Mutating a nanobody against a Naasia PTS subunit IIB

The target was subunit IIB of a PTS sugar transporter from Naasia, possibly just one domain of the protein.

Target sequence: MARVLIVCVAGVSGTFLARRIRALDAELQPVVVPLDSVPEEAAHCDAVLVAPQLAERLDSVRILVGEAPVGLLPPTAFGADGASAAVAQARELLAAASYRGTPIPETKE

Starting nanobody (114 residues): QVQLQESGGGLVQAGGSLRLSCAASGSVSSIDAMGWYRQAPGKQREFVAISAGFFDKVAGSVKGRFTISRDNAKNTVYLQMNSLEPEDTAVYYCNVKRPGAQYWGQGTQVTVSA

Computed backbone of the complex, before any changes:
């Protein structure tokens, strides 16, 4: 299962999106976090999706995350069919990270 | 490439203090954030503190006891650890971040005896 952070401002909409994502793809574990919790949560995440309300903070999220892939959710992600777009984006980020992560010569030890 | 050198670890009694230092060298011009993580035996590595210029934070479990500071001229980050408790025992790793990349130090052992 893949942990996917959903970085939101405080609110109910992030929780609803996470529930819809889990319903559409049981292999995804969405976790809704505010920006100031990203350093704690990103250490154990596989990908990060940023809510459109935080578009101007995308570079800050990338800095706090470091290596995990980060994407910006479209505004439609919170609409009636937006969860399927969010799932597709999460899958794209995870696929890209898996390809990049396949035998990297740099050591992590 | 960025090389990281931690120092300041050791053995201390509960209630004591330590100050960790981490100096970055190499390709340091693009460093955005510096911070500290720790890993106790049998546990996952966990966040301790970060300094990013726009945002500084310590983990809730160490708030009020640990303070992060940074000397940008020396590309060095410090962790002041006060009121240490046995559960603070871990290897402490320096971490440096820039967009799309991060670097880890070799770690320094901190042991807090009861």
């Amino acid at each position: 299962m893949a942990r996917v952070l959903i970085v939101c401002v405080a609110g109910v909409s992030g929780t609803f999106l996470a529930r819809r994502i889990r319903a559409l793809d049981a292999e995804l574990q969405p976790v809704v976090v505010p920006l100031d919790s990203v350093p704690e949560e990103a250490a154990h995440c596989d990908a990060v999706l940023v809510a459109p309300q935080l578009a101007e903070r995308l570079d800050s999220v990338r800095i706090l995350v470091g290596e995990a892939p980060v994407g910006l959710l479209p505004p439609t992600a919170f609409g009636a069919d937006g969860a399927s777009a969010a799932v597709a984006q999460a899958r794209e980020l995870l696929a890209a990270a898996s390809y990049r992560g396949t035998p990297i010569p740099e050591t992590k030890e | 490439q960025v090389q990281l050198q931690e120092s300041g670890g050791g053995l201390v009694q509960a209630g004591g203090s330590l100050r960790l230092s981490c100096a970055a060298s190499g390709s340091v011009s693009s460093i955005d954030a510096m911070g500290w993580y720790r890993q106790a035996p049998g546990k996952q590595r966990e966040f301790v503190a970060i300094s990013a210029g726009f945002f500084d934070k310590v983990a809730g479990s160490v708030k009020g006891r640990f303070t992060i500071s940074r000397d940008n001229a020396k590309n060095t980050v410090y962790l002041q650890m006060n009121s240490l408790e046995p559960e603070d025992t871990a290897v402490y790793y320096c971490n440096v971040k820039r967009p799309g990349a991060q670097y880890w130090g070799q770690g320094t052992q901190v042991t807090v005896s009861a």

The site comprised two helical stretches of the target, D36–E40 and S60–V65, and nearby loop residues including A43, H44, G66 and E67. Numbering runs sequentially along each chain and follows no antibody scheme. All structures and outcomes were computed, and none was confirmed by experiment. Each variant was built on the current lead, initially the starting nanobody, and compared with it.

Variant 1. For I50→V in CDR2 with G100→L in CDR3, the model expected binding to fall sharply. I50 had rested on target P39, and G100 had shared a backbone hydrogen bond with target G66. The variant had no reliable placement, and either the shorter side chain or the loss of glycine's flexibility could have been responsible.

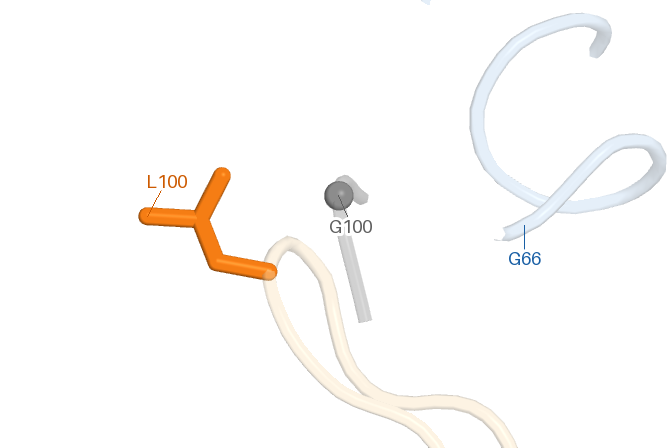
G100→L beside target G66, with the old side chain in gray, the new one in orange and target residues in blue. The close-ups each come from a single predicted structure, whose polar contacts are dashed; the text counts only contacts that most of the models share.

Variant 2. K97→V in CDR3 shifted predicted binding very unfavorably. K97 had packed against target L64, and this mutation alone left the complex uncertain. Lysine's long hydrocarbon stem may have reached a surface that short, branched valine could not.

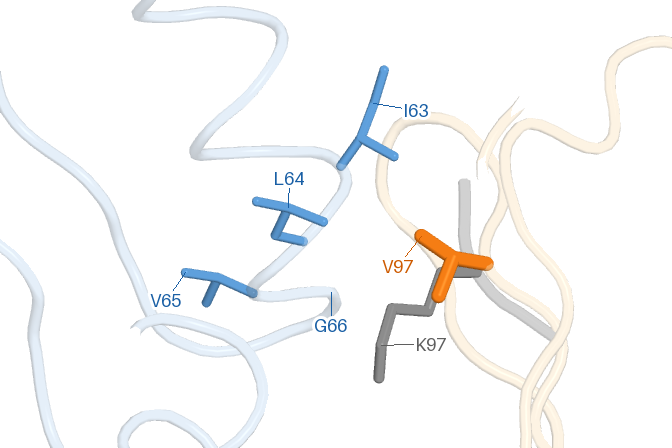
K97→V near target I63, L64, V65 and G66, with the variant laid onto the earlier pose.

Variant 3. With I50→T and K57→V, both in CDR2, the nanobody ranked far below the current lead in predicted binding. Besides I50's contact with target P39, this put at stake K57's hydrogen bond to the target D36 backbone and its salt bridge with E40. Valine can make neither, and threonine is less hydrophobic than isoleucine, so both were plausible reasons why no dependable pose emerged.

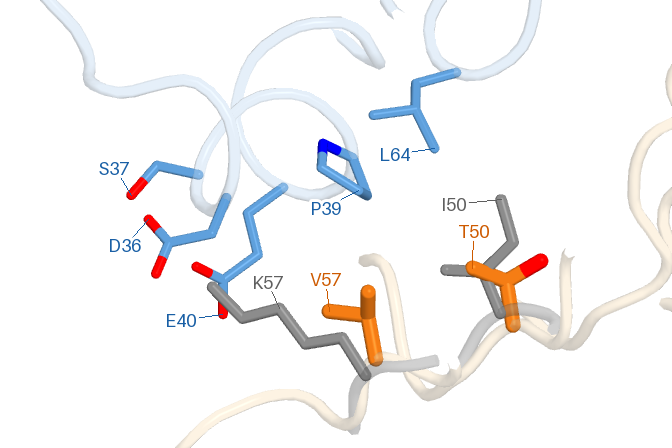
K57→V and I50→T near target D36, P39 and E40, with the variant laid onto the earlier pose.

Variant 4. F54→Q in CDR2 with G100→A was highly unfavorable for predicted binding. The F54 ring had covered target S60, I63 and L64, a largely hydrophobic patch that probably suited polar glutamine poorly. The variant could not be placed with confidence, and alanine's effect at the contact with target G66 could not be separated out.

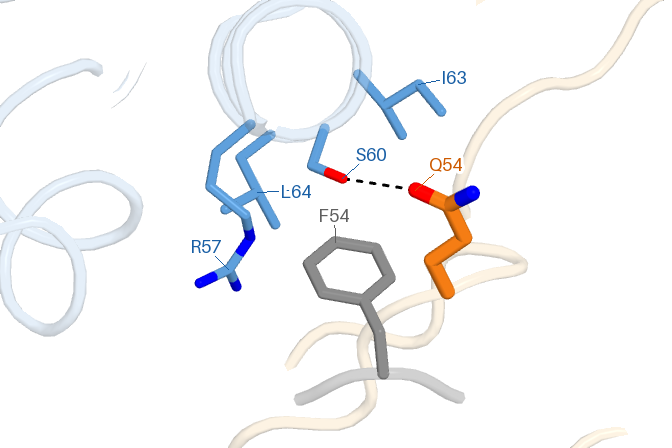
F54→Q near target R57, S60, I63 and L64.

Variant 5. For F54→R and A59→G in CDR2, expected binding dropped steeply. A59 had only grazed target E40, so suspicion fell more on putting a charge against target I63 and L64. No trustworthy pose was available to check that inference.

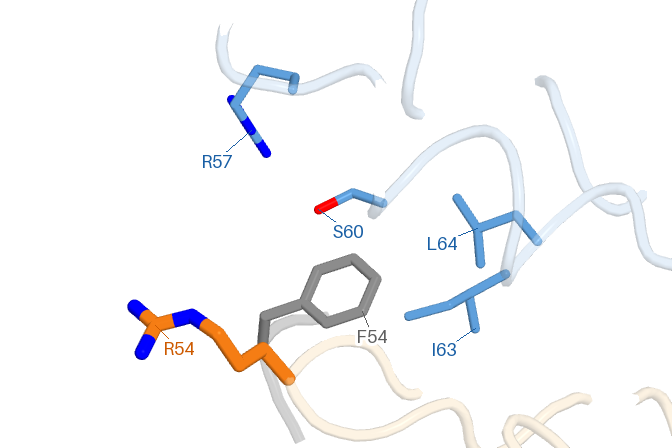
F54→R near target R57, S60, I63 and L64.

Variant 6. F54→V with Q102→N in CDR3 moved predicted binding strongly downward, leaving the binding mode unresolved. Valine kept position 54 hydrophobic but offered much less surface than the ring, while asparagine shortened a side chain that had lain against target E67. The pair did not reveal which mattered.

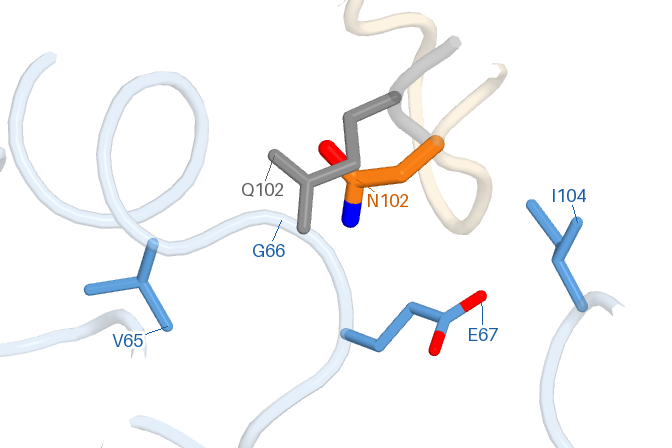
Q102→N near target V65, G66 and E67.

Variant 7. With G53→P and F55→L in CDR2, the nanobody ranked above the current lead in predicted binding, and both mutations were carried forward. L55 kept phenylalanine's contacts with target P39 and L64 and added D36, although binder K57 lost its salt bridge to target E40. Position 53 made no lasting contact before or after. Leucine may have fitted better, or proline may have stiffened the loop.

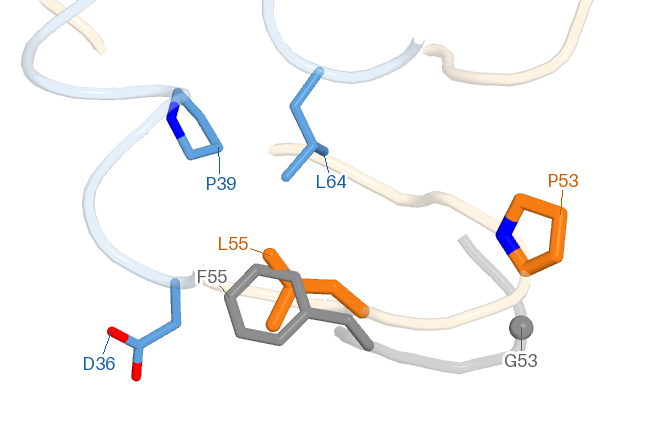
F55→L and G53→P with target D36, P39 and L64.

Variant 8. R98→Y with A101→G in CDR3 was neutral for predicted binding, and neither was kept. Y98 lost arginine's faint contact with target G66. The backbone hydrogen bonds from binder positions 100 and 101 to G66 disappeared, leaving G101 just brushing target E67, and binder K57 stopped packing on target D36. Those hydrogen bonds therefore seemed dispensable.

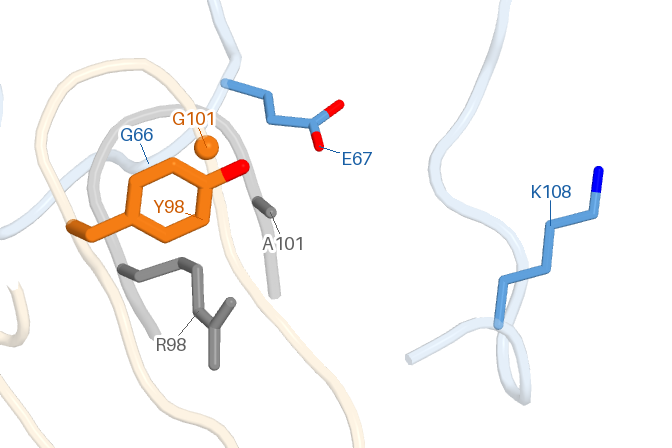
A101→G and R98→Y with target G66, E67 and K108.

Variant 9. For F54→N, the model expected a large fall in binding. Asparagine held none of the ring's contacts with target S60, I63 and L64, the nanobody shifted, and its L55 came off target D36. This single mutation isolated the importance of F54, suggesting that the patch needed a broad nonpolar face.

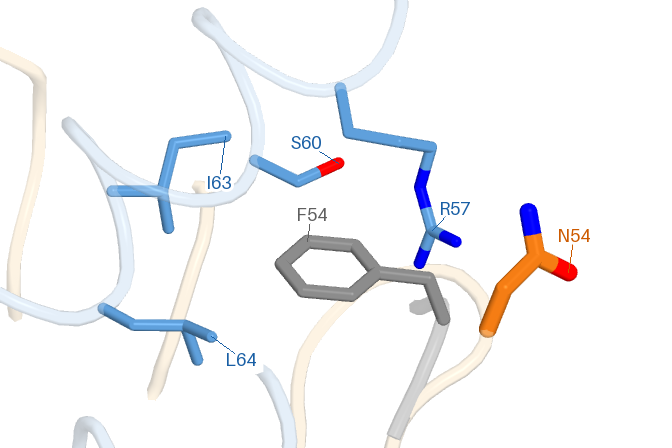
F54→N near target R57, S60, I63 and L64.

Variant 10. K97→I with R98→D in CDR3 shifted predicted binding far in the unfavorable direction, with no credible pose. Isoleucine, like valine earlier, put a branched, uncharged side chain where lysine had met target L64. The charge reversal at position 98, which had lightly touched target G66, could also have contributed.

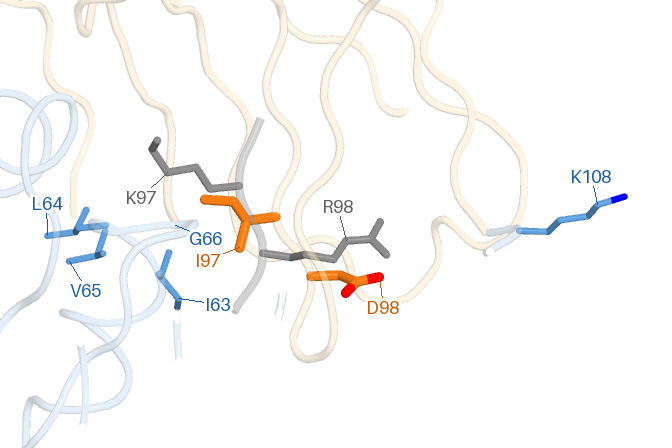
K97→I and R98→D with target I63, L64, V65, G66 and K108.

Variant 11. With F54→K and L55→V, the nanobody fell well below the current lead as a predicted binder, and its placement became doubtful. Both original residues had packed on target L64, with F54 also covering S60 and I63, and L55 covering D36 and P39. Charging one and shortening the other probably disrupted this shared surface.

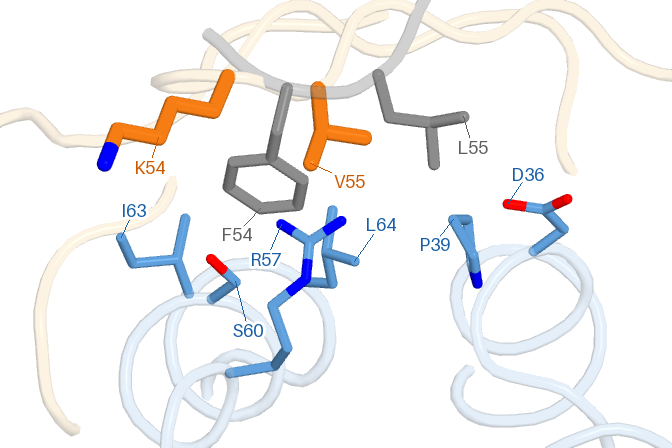
L55→V and F54→K with target D36, P39, S60, I63 and L64.

Variant 12. D32→E in CDR1 with F54→Y was unfavorable for predicted binding. E32 still touched target I63, and Y54 kept the ring's contacts while adding a hydrogen bond to the target S60 backbone. However, the pose moved and binder G100 lost its bond to target G66. The loss was milder than with the nonaromatic replacements of F54, consistent with a preference for a ring, but could not be assigned to either mutation.

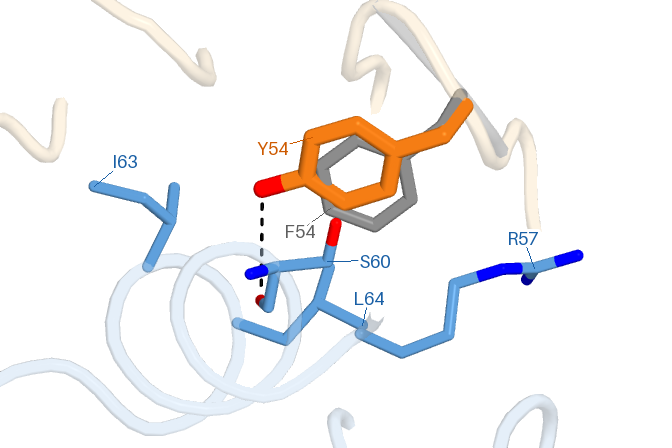
F54→Y near target R57, S60, I63 and L64.

Variant 13. For L55→A with A101→I, expected binding fell. A55 no longer reached target D36, P39 or L64, and I101 exchanged a backbone hydrogen bond to target G66 for glancing contacts with G66 and E67. The nanobody shifted, bringing its I50 against target L64. Since the G66 bonds had seemed dispensable, lost bulk at position 55 was the likelier cause.

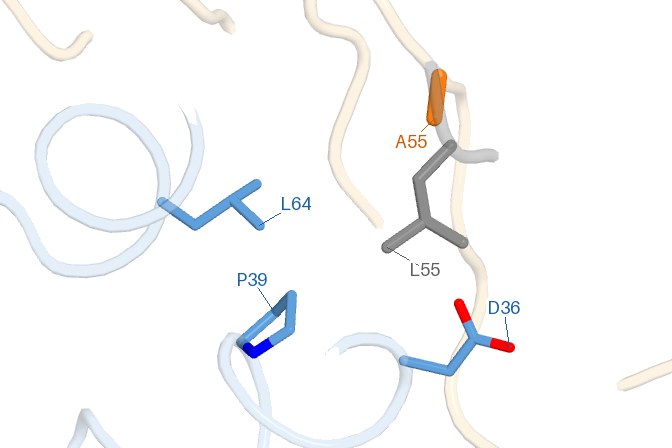
L55→A near target D36, P39 and L64.

Variant 14. Q102→K shifted predicted binding unfavorably. Lysine stayed against target E67 and formed a salt bridge with it, and in the altered pose binder G60 gained a backbone hydrogen bond to target E40. Meanwhile binder R45 lost its hydrogen bond to target H44, and binder K97 and P99 left target L64 and I63. The new charge pair apparently did not repay those losses.

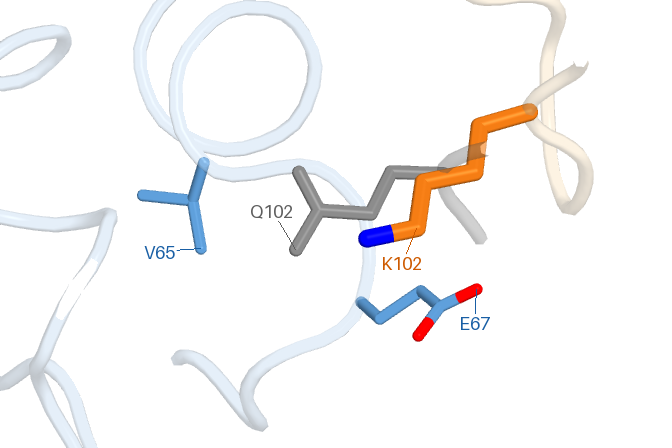
Q102→K near target V65 and E67.

Variant 15. With R98→H and G100→N, the nanobody ranked alongside the current lead in predicted binding, and the lead stayed. Both positions lost touch with target G66. Binder R45, K57 and P99 also gave up interactions with target H44, D36 and I63, respectively. The contacts did not explain why this cost so little.

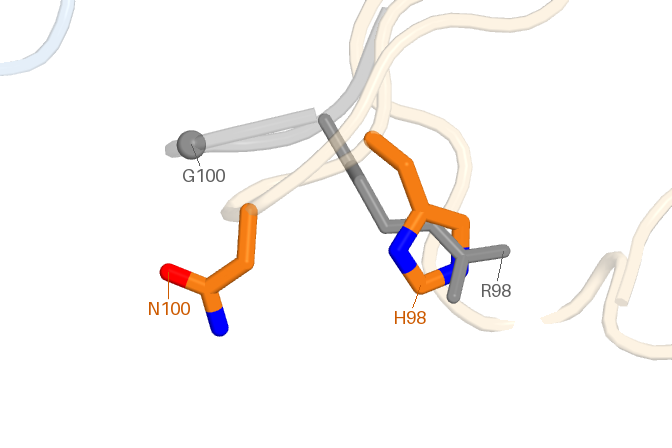
G100→N and R98→H, with the old binder laid onto the new pose and no target residue close enough to draw.

Variant 16. Q102→N on its own was favorable for predicted binding and joined the current lead. Asparagine still packed on target E67. Binder Y37 gained a hydrogen bond to the target P39 backbone and binder P99 reached target R62, while binder D32 left target I63. The shorter, neutral side chain may have let the nanobody settle more closely, which also pointed to F54→V as the problem in variant 6.

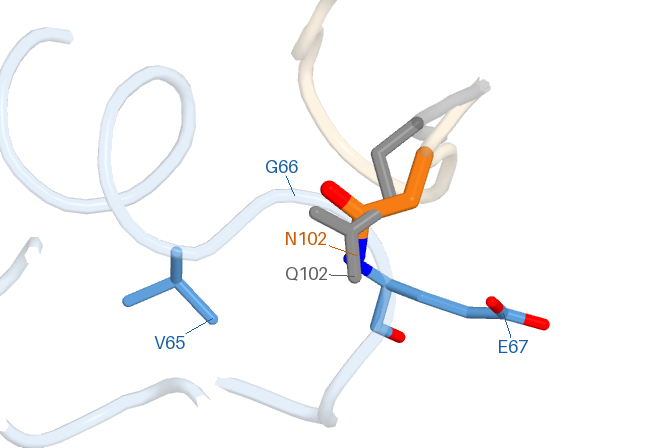
Q102→N near target V65, G66 and E67, with the old binder laid onto the new pose.

Variant 17. For I31→K in CDR1 with D56→E in CDR2, the model expected binding to rise, and both were kept. Position 31 only skimmed target I63 before and after, and position 56 had no consistent target contact in either form. The contacts offered no explanation for the gain.

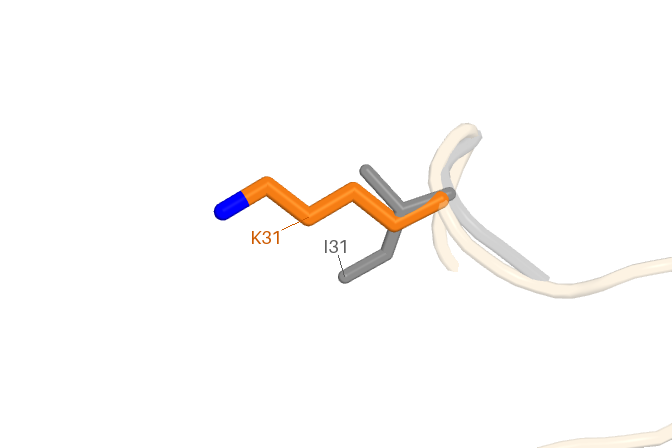
I31→K, with no target residue close enough to draw.

The best design was variant 17, carrying I31→K, G53→P, F55→L, D56→E and Q102→N. Its predicted binding was far better than the start's, and its interface was modelled with confidence.

Final sequence: QVQLQESGGGLVQAGGSLRLSCAASGSVSSKDAMGWYRQAPGKQREFVAISAPFLEKVAGSVKGRFTISRDNAKNTVYLQMNSLEPEDTAVYYCNVKRPGANYWGQGTQVTVSA

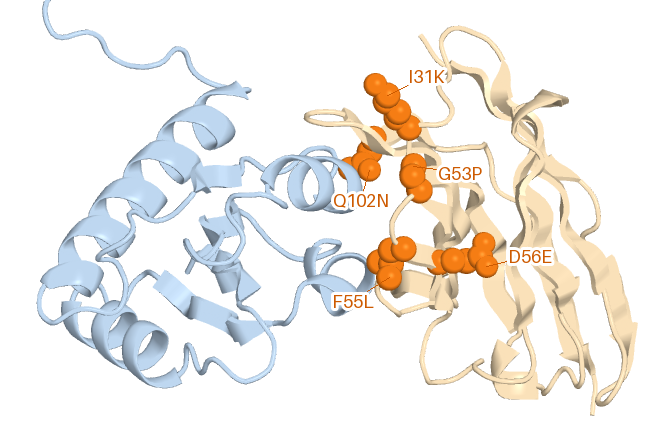
The final complex, with the target in pale blue, the binder in pale orange and side chains that differ from the start as orange spheres.

Overall, the predictions favored close packing on target P39, I63 and L64. Single mutations gave the clearest support to two binder residues: the aromatic F54 over target S60, I63 and L64, and the long K97 against target L64. Leucine at binder position 55 bridged target D36, P39 and L64, with binder F47 and I50 also on P39, though their individual importance was not established.

Polar contacts surrounded this core. In the final model, binder K57 bonded to the target D36 backbone and again paired with E40, while binder Y37 and R45 hydrogen-bonded to target P39 and H44. The CDR3 backbone bonds to target G66 were present but appeared optional. At binder position 102, the predictions preferred a short neutral amide, although it had no steady contact in the final model.

The predictions argued against small, polar or charged replacements for binder F54, branched ones for K97 and, less certainly, trimming I50, L55 or K57. They also disfavored gaining a salt bridge to target E67 at the expense of packing on I63 and L64.